# Substitutions in a minibinder against an ArsR-type helix-turn-helix protein

The target is an HTH ArsR-type domain-containing protein from Pseudomonadota, and the sequence here may be one domain of it. The site is mostly helical, with hydrophobic side chains bordered by polar and charged ones.

Target sequence: MIENMNTKTASILFDSLASPVRLRIFQTLMETGVEGMIAGDLAKVLNIAPNNLSFHLKNLSKSGLVSCEINGRFVRYYANLDLMTALISFLTKNCCSKSDSHHRCEEFCK

Starting binder, 63 residues in three helices: MSEKRKKYIKELKKALEFYADYVRRRKAESGKVSSAEILEEALSDPEVQRAFQKMYSELLKLL

Nothing here has been tested at the bench: the structures and all changes in binding are computed. Each mutant is built on the running best and compared with it. Substitutions are always in the binder.

## Lysine 13 to arginine, leucine 16 to isoleucine, tyrosine 56 to asparagine

This mutant is predicted to bind better and becomes the running best. In helix 1, Arg13 only grazes the target's Gln27, where lysine packed, and Ile16 keeps the target's Leu17 but gives up Leu23. In helix 3, Asn56 retains the target's Ile88 and Thr92 without tyrosine's reach to Ser89 and Phe108. These reduced contacts don't explain the gain, and no one substitution can be credited.

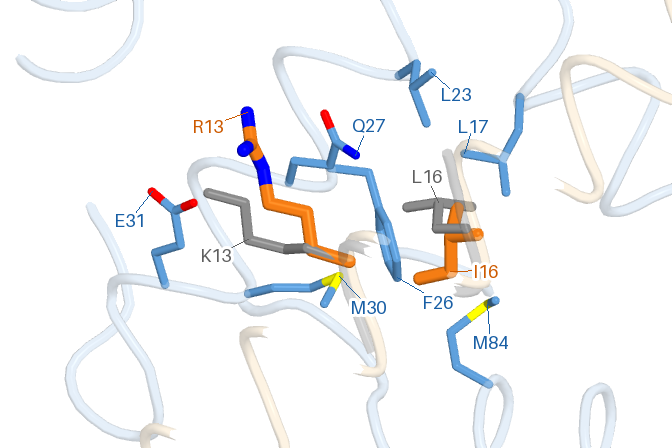
Leucine 16 to isoleucine and lysine 13 to arginine near the target's Leu17, Leu23 and Gln27, with old side chains gray, new ones orange and target residues blue. The close-ups each come from a single predicted structure, whose polar contacts are dashed; the text counts only contacts that most of the models share.

## Leucine 39 to methionine

The mutant ranks worse, so leucine stays. From helix 2, Leu39 packs against the target's Thr7, Ala10, Ser11 and Phe14. Methionine keeps all of these and adds Leu91, so lost contacts aren't the cause. Perhaps branched leucine fills this patch more snugly than a flexible, linear chain.

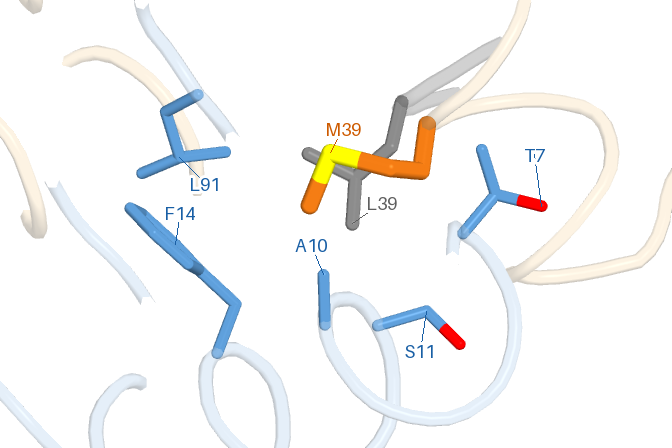
Leucine 39 to methionine beside the target's Thr7, Ala10, Ser11, Phe14 and Leu91.

## Isoleucine 9 to serine, tyrosine 19 to asparagine, glutamine 53 to tyrosine

This combination comes out far behind in the prediction, with no reliable bound structure. Previously, Ile9 lay against the target's Met30 and Glu31, Tyr19 against Phe14, and Gln53 just brushed Cys95. Replacing large helix 1 side chains with small polar ones probably costs hydrophobic packing, though Tyr53 could also contribute.

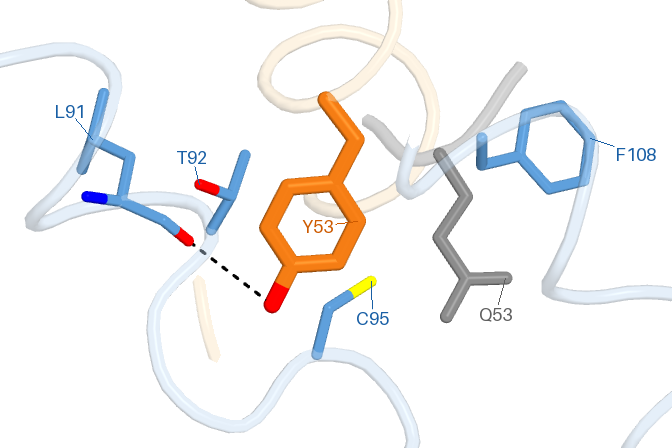
Glutamine 53 to tyrosine with the target's Leu91, Thr92, Cys95 and Phe108.

## Leucine 39 to tyrosine

Tyrosine here ranks far worse, and the model cannot place the binder with confidence. Leucine's spot between the target's Thr7, Ala10, Ser11 and Phe14 may be too tight for a rigid aromatic ring carrying a hydroxyl.

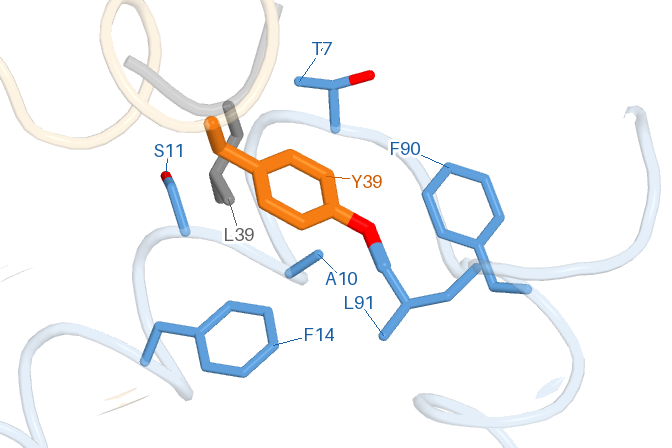
Leucine 39 to tyrosine near the target's Thr7, Ala10, Ser11 and Phe14.

## Tyrosine 19 to isoleucine

This single substitution is predicted to bind far better and gives the new running best. Tyr19 packed against the target's Phe14, while Ile19 meets both Phe14 and Leu91. The binder's Leu12 also picks up the target's Leu81, its Ala15 reaches Ile88, and its Glu17 hydrogen bonds to Gln27. A compact, wholly nonpolar side chain probably suits this greasy surface and lets helix 1 settle closer.

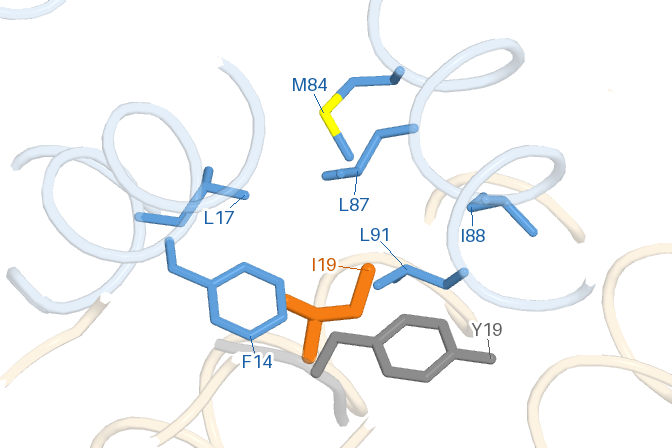
Tyrosine 19 to isoleucine among the target's Phe14, Leu17, Leu87 and Leu91.

## Glutamine 53 to histidine

The ranking is essentially unchanged, and glutamine is kept. Both side chains pack against the target's Thr92. Histidine adds a hydrogen bond to that residue's backbone, but the binder's Phe52 loses its own contact with Thr92, so the two changes may cancel.

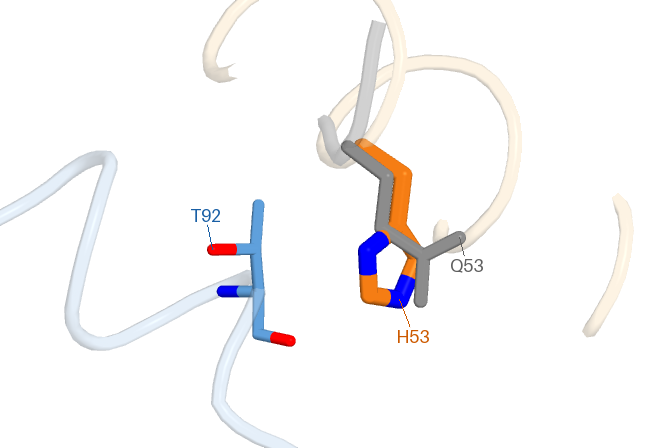
Glutamine 53 to histidine next to the target's Thr92.

## Serine 35 to phenylalanine, leucine 39 to phenylalanine, glutamine 49 to serine

The mutant is predicted to bind far worse, and no trustworthy complex emerges. Ser35 had hydrogen bonded to the target's Asp15, which phenylalanine's side chain cannot do. Gln49 had bonded to the backbone of the target's Leu91, probably beyond serine's reach. Phe39 puts a ring where leucine met the target's Ala10 and Phe14. Any of these could be responsible.

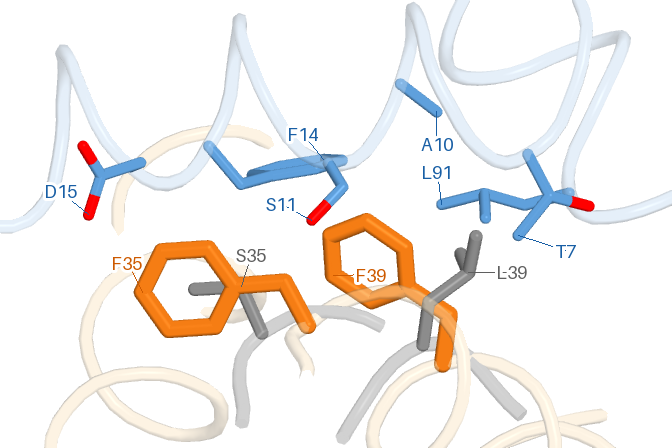
Leucine 39 and serine 35 to phenylalanine near the target's Ser11, Phe14 and Asp15.

## Leucine 12 to tryptophan, isoleucine 16 to methionine, lysine 27 to arginine

These substitutions come out behind in the prediction and are dropped. The binder shifts on the target. Trp12 keeps the target's Met30 and Met84 but trades Leu81 for Leu23, Phe26 and Gln27. Position 16 moves from the target's Leu17, Phe26, Met30 and Met84 to Phe14 and Leu23, and Arg27 lacks lysine's steady contact with Ala18.

The binder's Arg5 gains backbone hydrogen bonds to the target, but its Tyr8 loses a hydrogen bond to Thr85 and its Arg13 a salt bridge to Glu31. Added bulk may be levering helix 1 out of place.

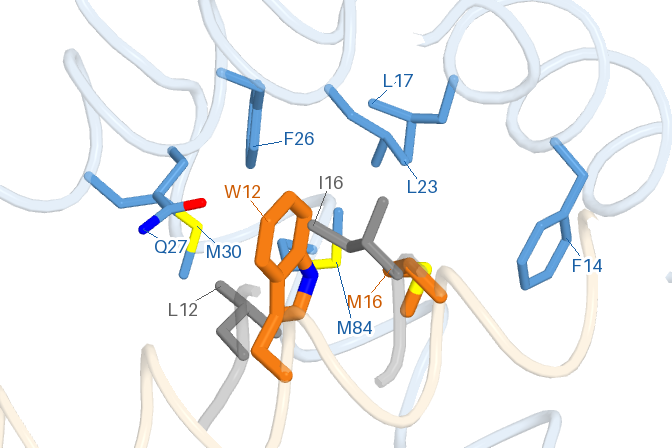
Leucine 12 to tryptophan and isoleucine 16 to methionine near the target's Leu23, Phe26, Met30 and Met84, with the old binder laid onto the new pose.

## Leucine 39 to valine, glutamine 49 to methionine, asparagine 56 to histidine

The mutant ranks worse and is not carried forward. Val39 touches the same target residues as leucine, and His56 the same as asparagine. Met49 packs against the target's Leu91 and Cys95 in place of glutamine's hydrogen bond, while the binder's Ile19 loses Leu91. The missing bond or a looser fit from valine could be the cost, but neither is isolated.

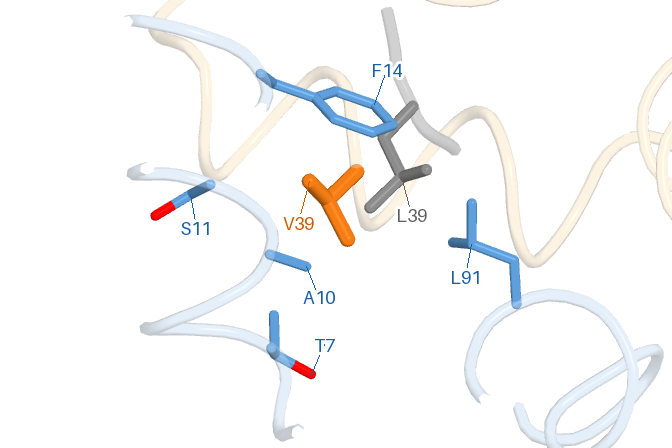
Leucine 39 to valine facing the target's Thr7, Ala10, Ser11 and Phe14.

## Isoleucine 16 to alanine, valine 23 to threonine, arginine 24 to methionine

This mutant comes out ahead in the prediction and takes over as the running best. Ala16 keeps the target's Phe26 and Met84, releasing Leu17 and Met30. Thr23 keeps the target's Ala18 but not Phe14, and Met24 adds Ser19 to arginine's contacts with Ala18 and Pro20.

The binder's Arg13 now packs against the target's Met30 and Glu31 and forms a backbone hydrogen bond with Gln27, though its Glu17 loses a bond to Gln27. Less bulk at position 16 may let the helix reseat, but the credit belongs to the group.

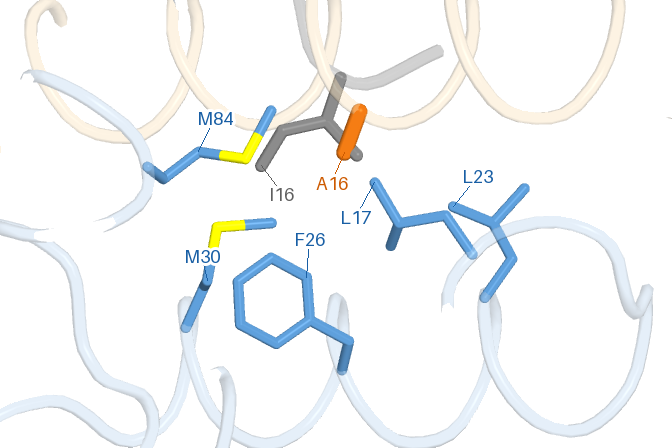
Isoleucine 16 to alanine near the target's Leu17, Phe26, Met30 and Met84.

## Methionine 1 to asparagine, arginine 13 to tyrosine, methionine 55 to isoleucine

The prediction is about level, so the running best stands. Tyr13 exchanges arginine's salt bridge to the target's Glu31 and packing on Met30 for packing and another hydrogen bond at Gln27. Ile55 sits more firmly on the target's Ile88, while Asn1 gives up a marginal contact with Glu31. The binder's Gln49 also loses its hydrogen bond, and the gains and losses seem to balance.

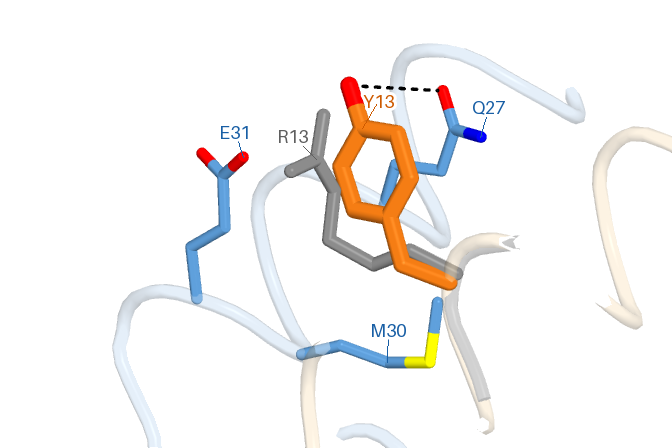
Arginine 13 to tyrosine beside the target's Gln27, Met30 and Glu31.

## Isoleucine 9 to methionine, phenylalanine 52 to valine, leucine 59 to histidine

This set ranks far worse. Met9 keeps the target's Met30 and adds Leu81, and Val52 keeps Leu91 and adds Thr92. His59, however, has no lasting contact where leucine packed against the target's Ile88. Shrinking Phe52 and making position 59 polar may weaken the hydrophobic face of helix 3, or its packing within the binder.

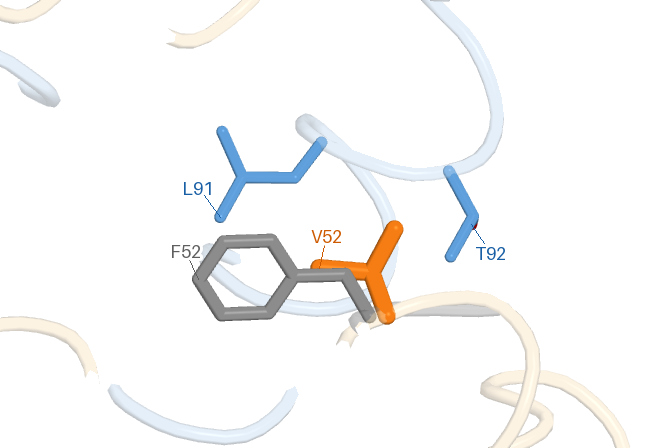
Phenylalanine 52 to valine by the target's Leu91 and Thr92.

## Glutamate 40 to tryptophan

The mutant is predicted to bind far worse, with no dependable placement on the target. Glu40, in helix 2, only skims the target's Thr7, so its contacts don't explain a loss this large. Tryptophan may be too bulky for this edge, or the negative charge may matter.

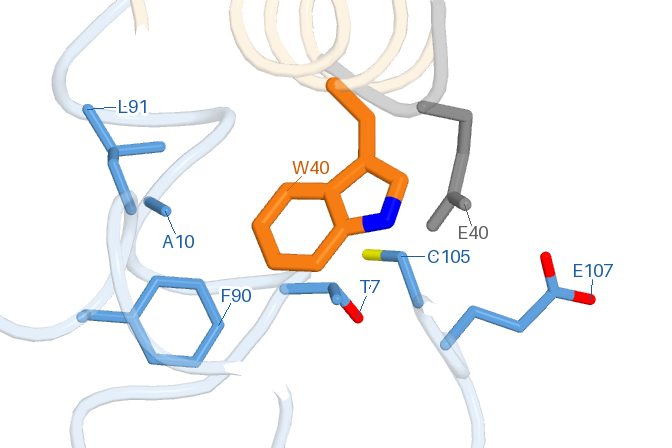
Glutamate 40 to tryptophan near the target's Thr7, Ala10, Phe90 and Leu91, with the mutant laid onto the earlier design's pose.

## Isoleucine 19 to tyrosine, threonine 23 to methionine, glutamate 40 to tyrosine

Together these come out far behind in the prediction, and the bound arrangement is uncertain. Ile19 had packed against the target's Phe14, Leu17 and Leu87, Thr23 against Ala18, and Glu40 lightly against Thr7. Undoing the favorable substitution at 19 and again placing an aromatic at 40 are both plausible causes. Met23's share is unknown.

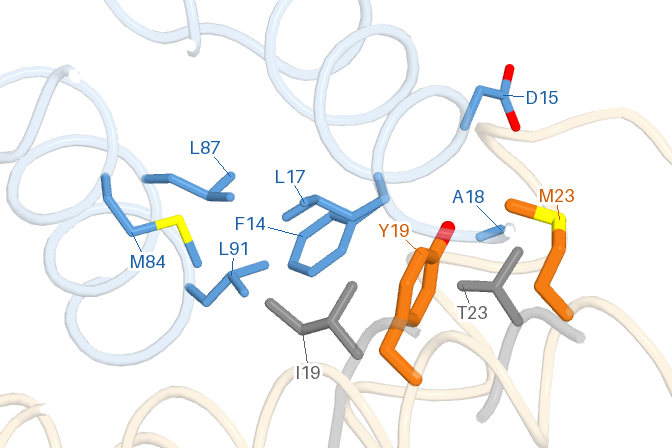
Isoleucine 19 to tyrosine and threonine 23 to methionine near the target's Phe14, Leu17, Ala18 and Leu87.

## Methionine 24 to tyrosine

Tyrosine ranks about the same, and methionine remains. The ring touches only the target's Pro20, where methionine also covered Ala18 and Ser19, while the binder's Thr23 gains Phe14. This position appears to tolerate different shapes.

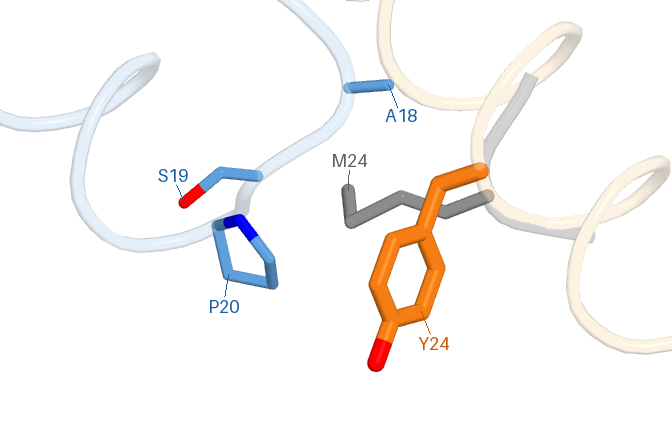
Methionine 24 to tyrosine by the target's Ala18, Ser19 and Pro20.

## Isoleucine 19 to glycine

Glycine is predicted to bind far worse. Isoleucine's packing against the target's Phe14, Leu17 and Leu87 dwindles to a faint touch on Phe14, and the binder's Gln49 loses its hydrogen bond. Removing the side chain probably leaves a cavity, and glycine also tends to destabilize helices.

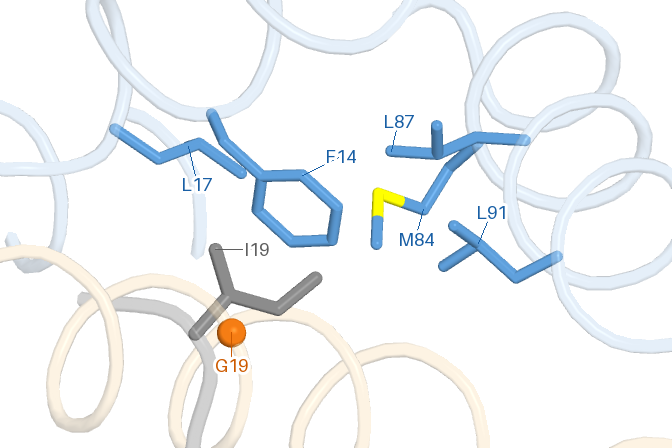
Isoleucine 19 to glycine among the target's Phe14, Leu17, Met84, Leu87 and Leu91.

## The best design and what the target wants

The best design carries Arg13, Ala16, Ile19, Thr23, Met24 and Asn56. It is predicted to bind far better than the starting binder, with a confidently modelled interface.

Final sequence: MSEKRKKYIKELRKAAEFIADYTMRRKAESGKVSSAEILEEALSDPEVQRAFQKMNSELLKLL

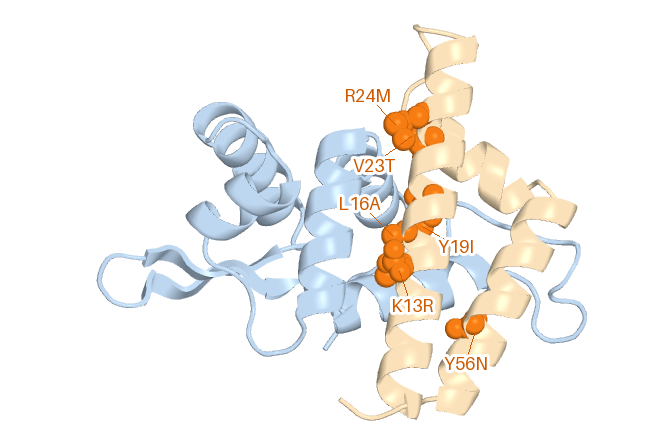
The final complex, with the target pale blue, the binder pale orange and side chains that differ from the start as orange spheres.

The predictions favor medium-sized aliphatic side chains at two binder positions above all. Ile19, against the target's Phe14, Leu17 and Leu87, ranks far above both tyrosine and glycine. Leu39, against the target's Thr7, Ala10, Ser11 and Phe14, ranks above every mutant that replaces it.

Other preferences rest on combined substitutions and are less certain. The binder's Ile9, Leu12 and small Ala16 cover the target's Phe26, Met30, Leu81 and Met84, while its Phe52 and Leu59 cover Leu91 and Ile88. Around this core, the model pairs the binder's Tyr8 with the target's Thr85, Arg13 with Glu31, Lys27 and Ser35 with Asp15, and Gln49 with the Leu91 backbone. Binder positions 24 and 53 each accept an alternative with little predicted change.

The predictions argue against aromatics at binder positions 19, 39 and 40 and glycine at 19. More tentatively, they disfavor extra bulk at 12 and 16 and polar replacements in the hydrophobic core. On this target, they seem to reward side chains that fit more than side chains that simply touch more residues.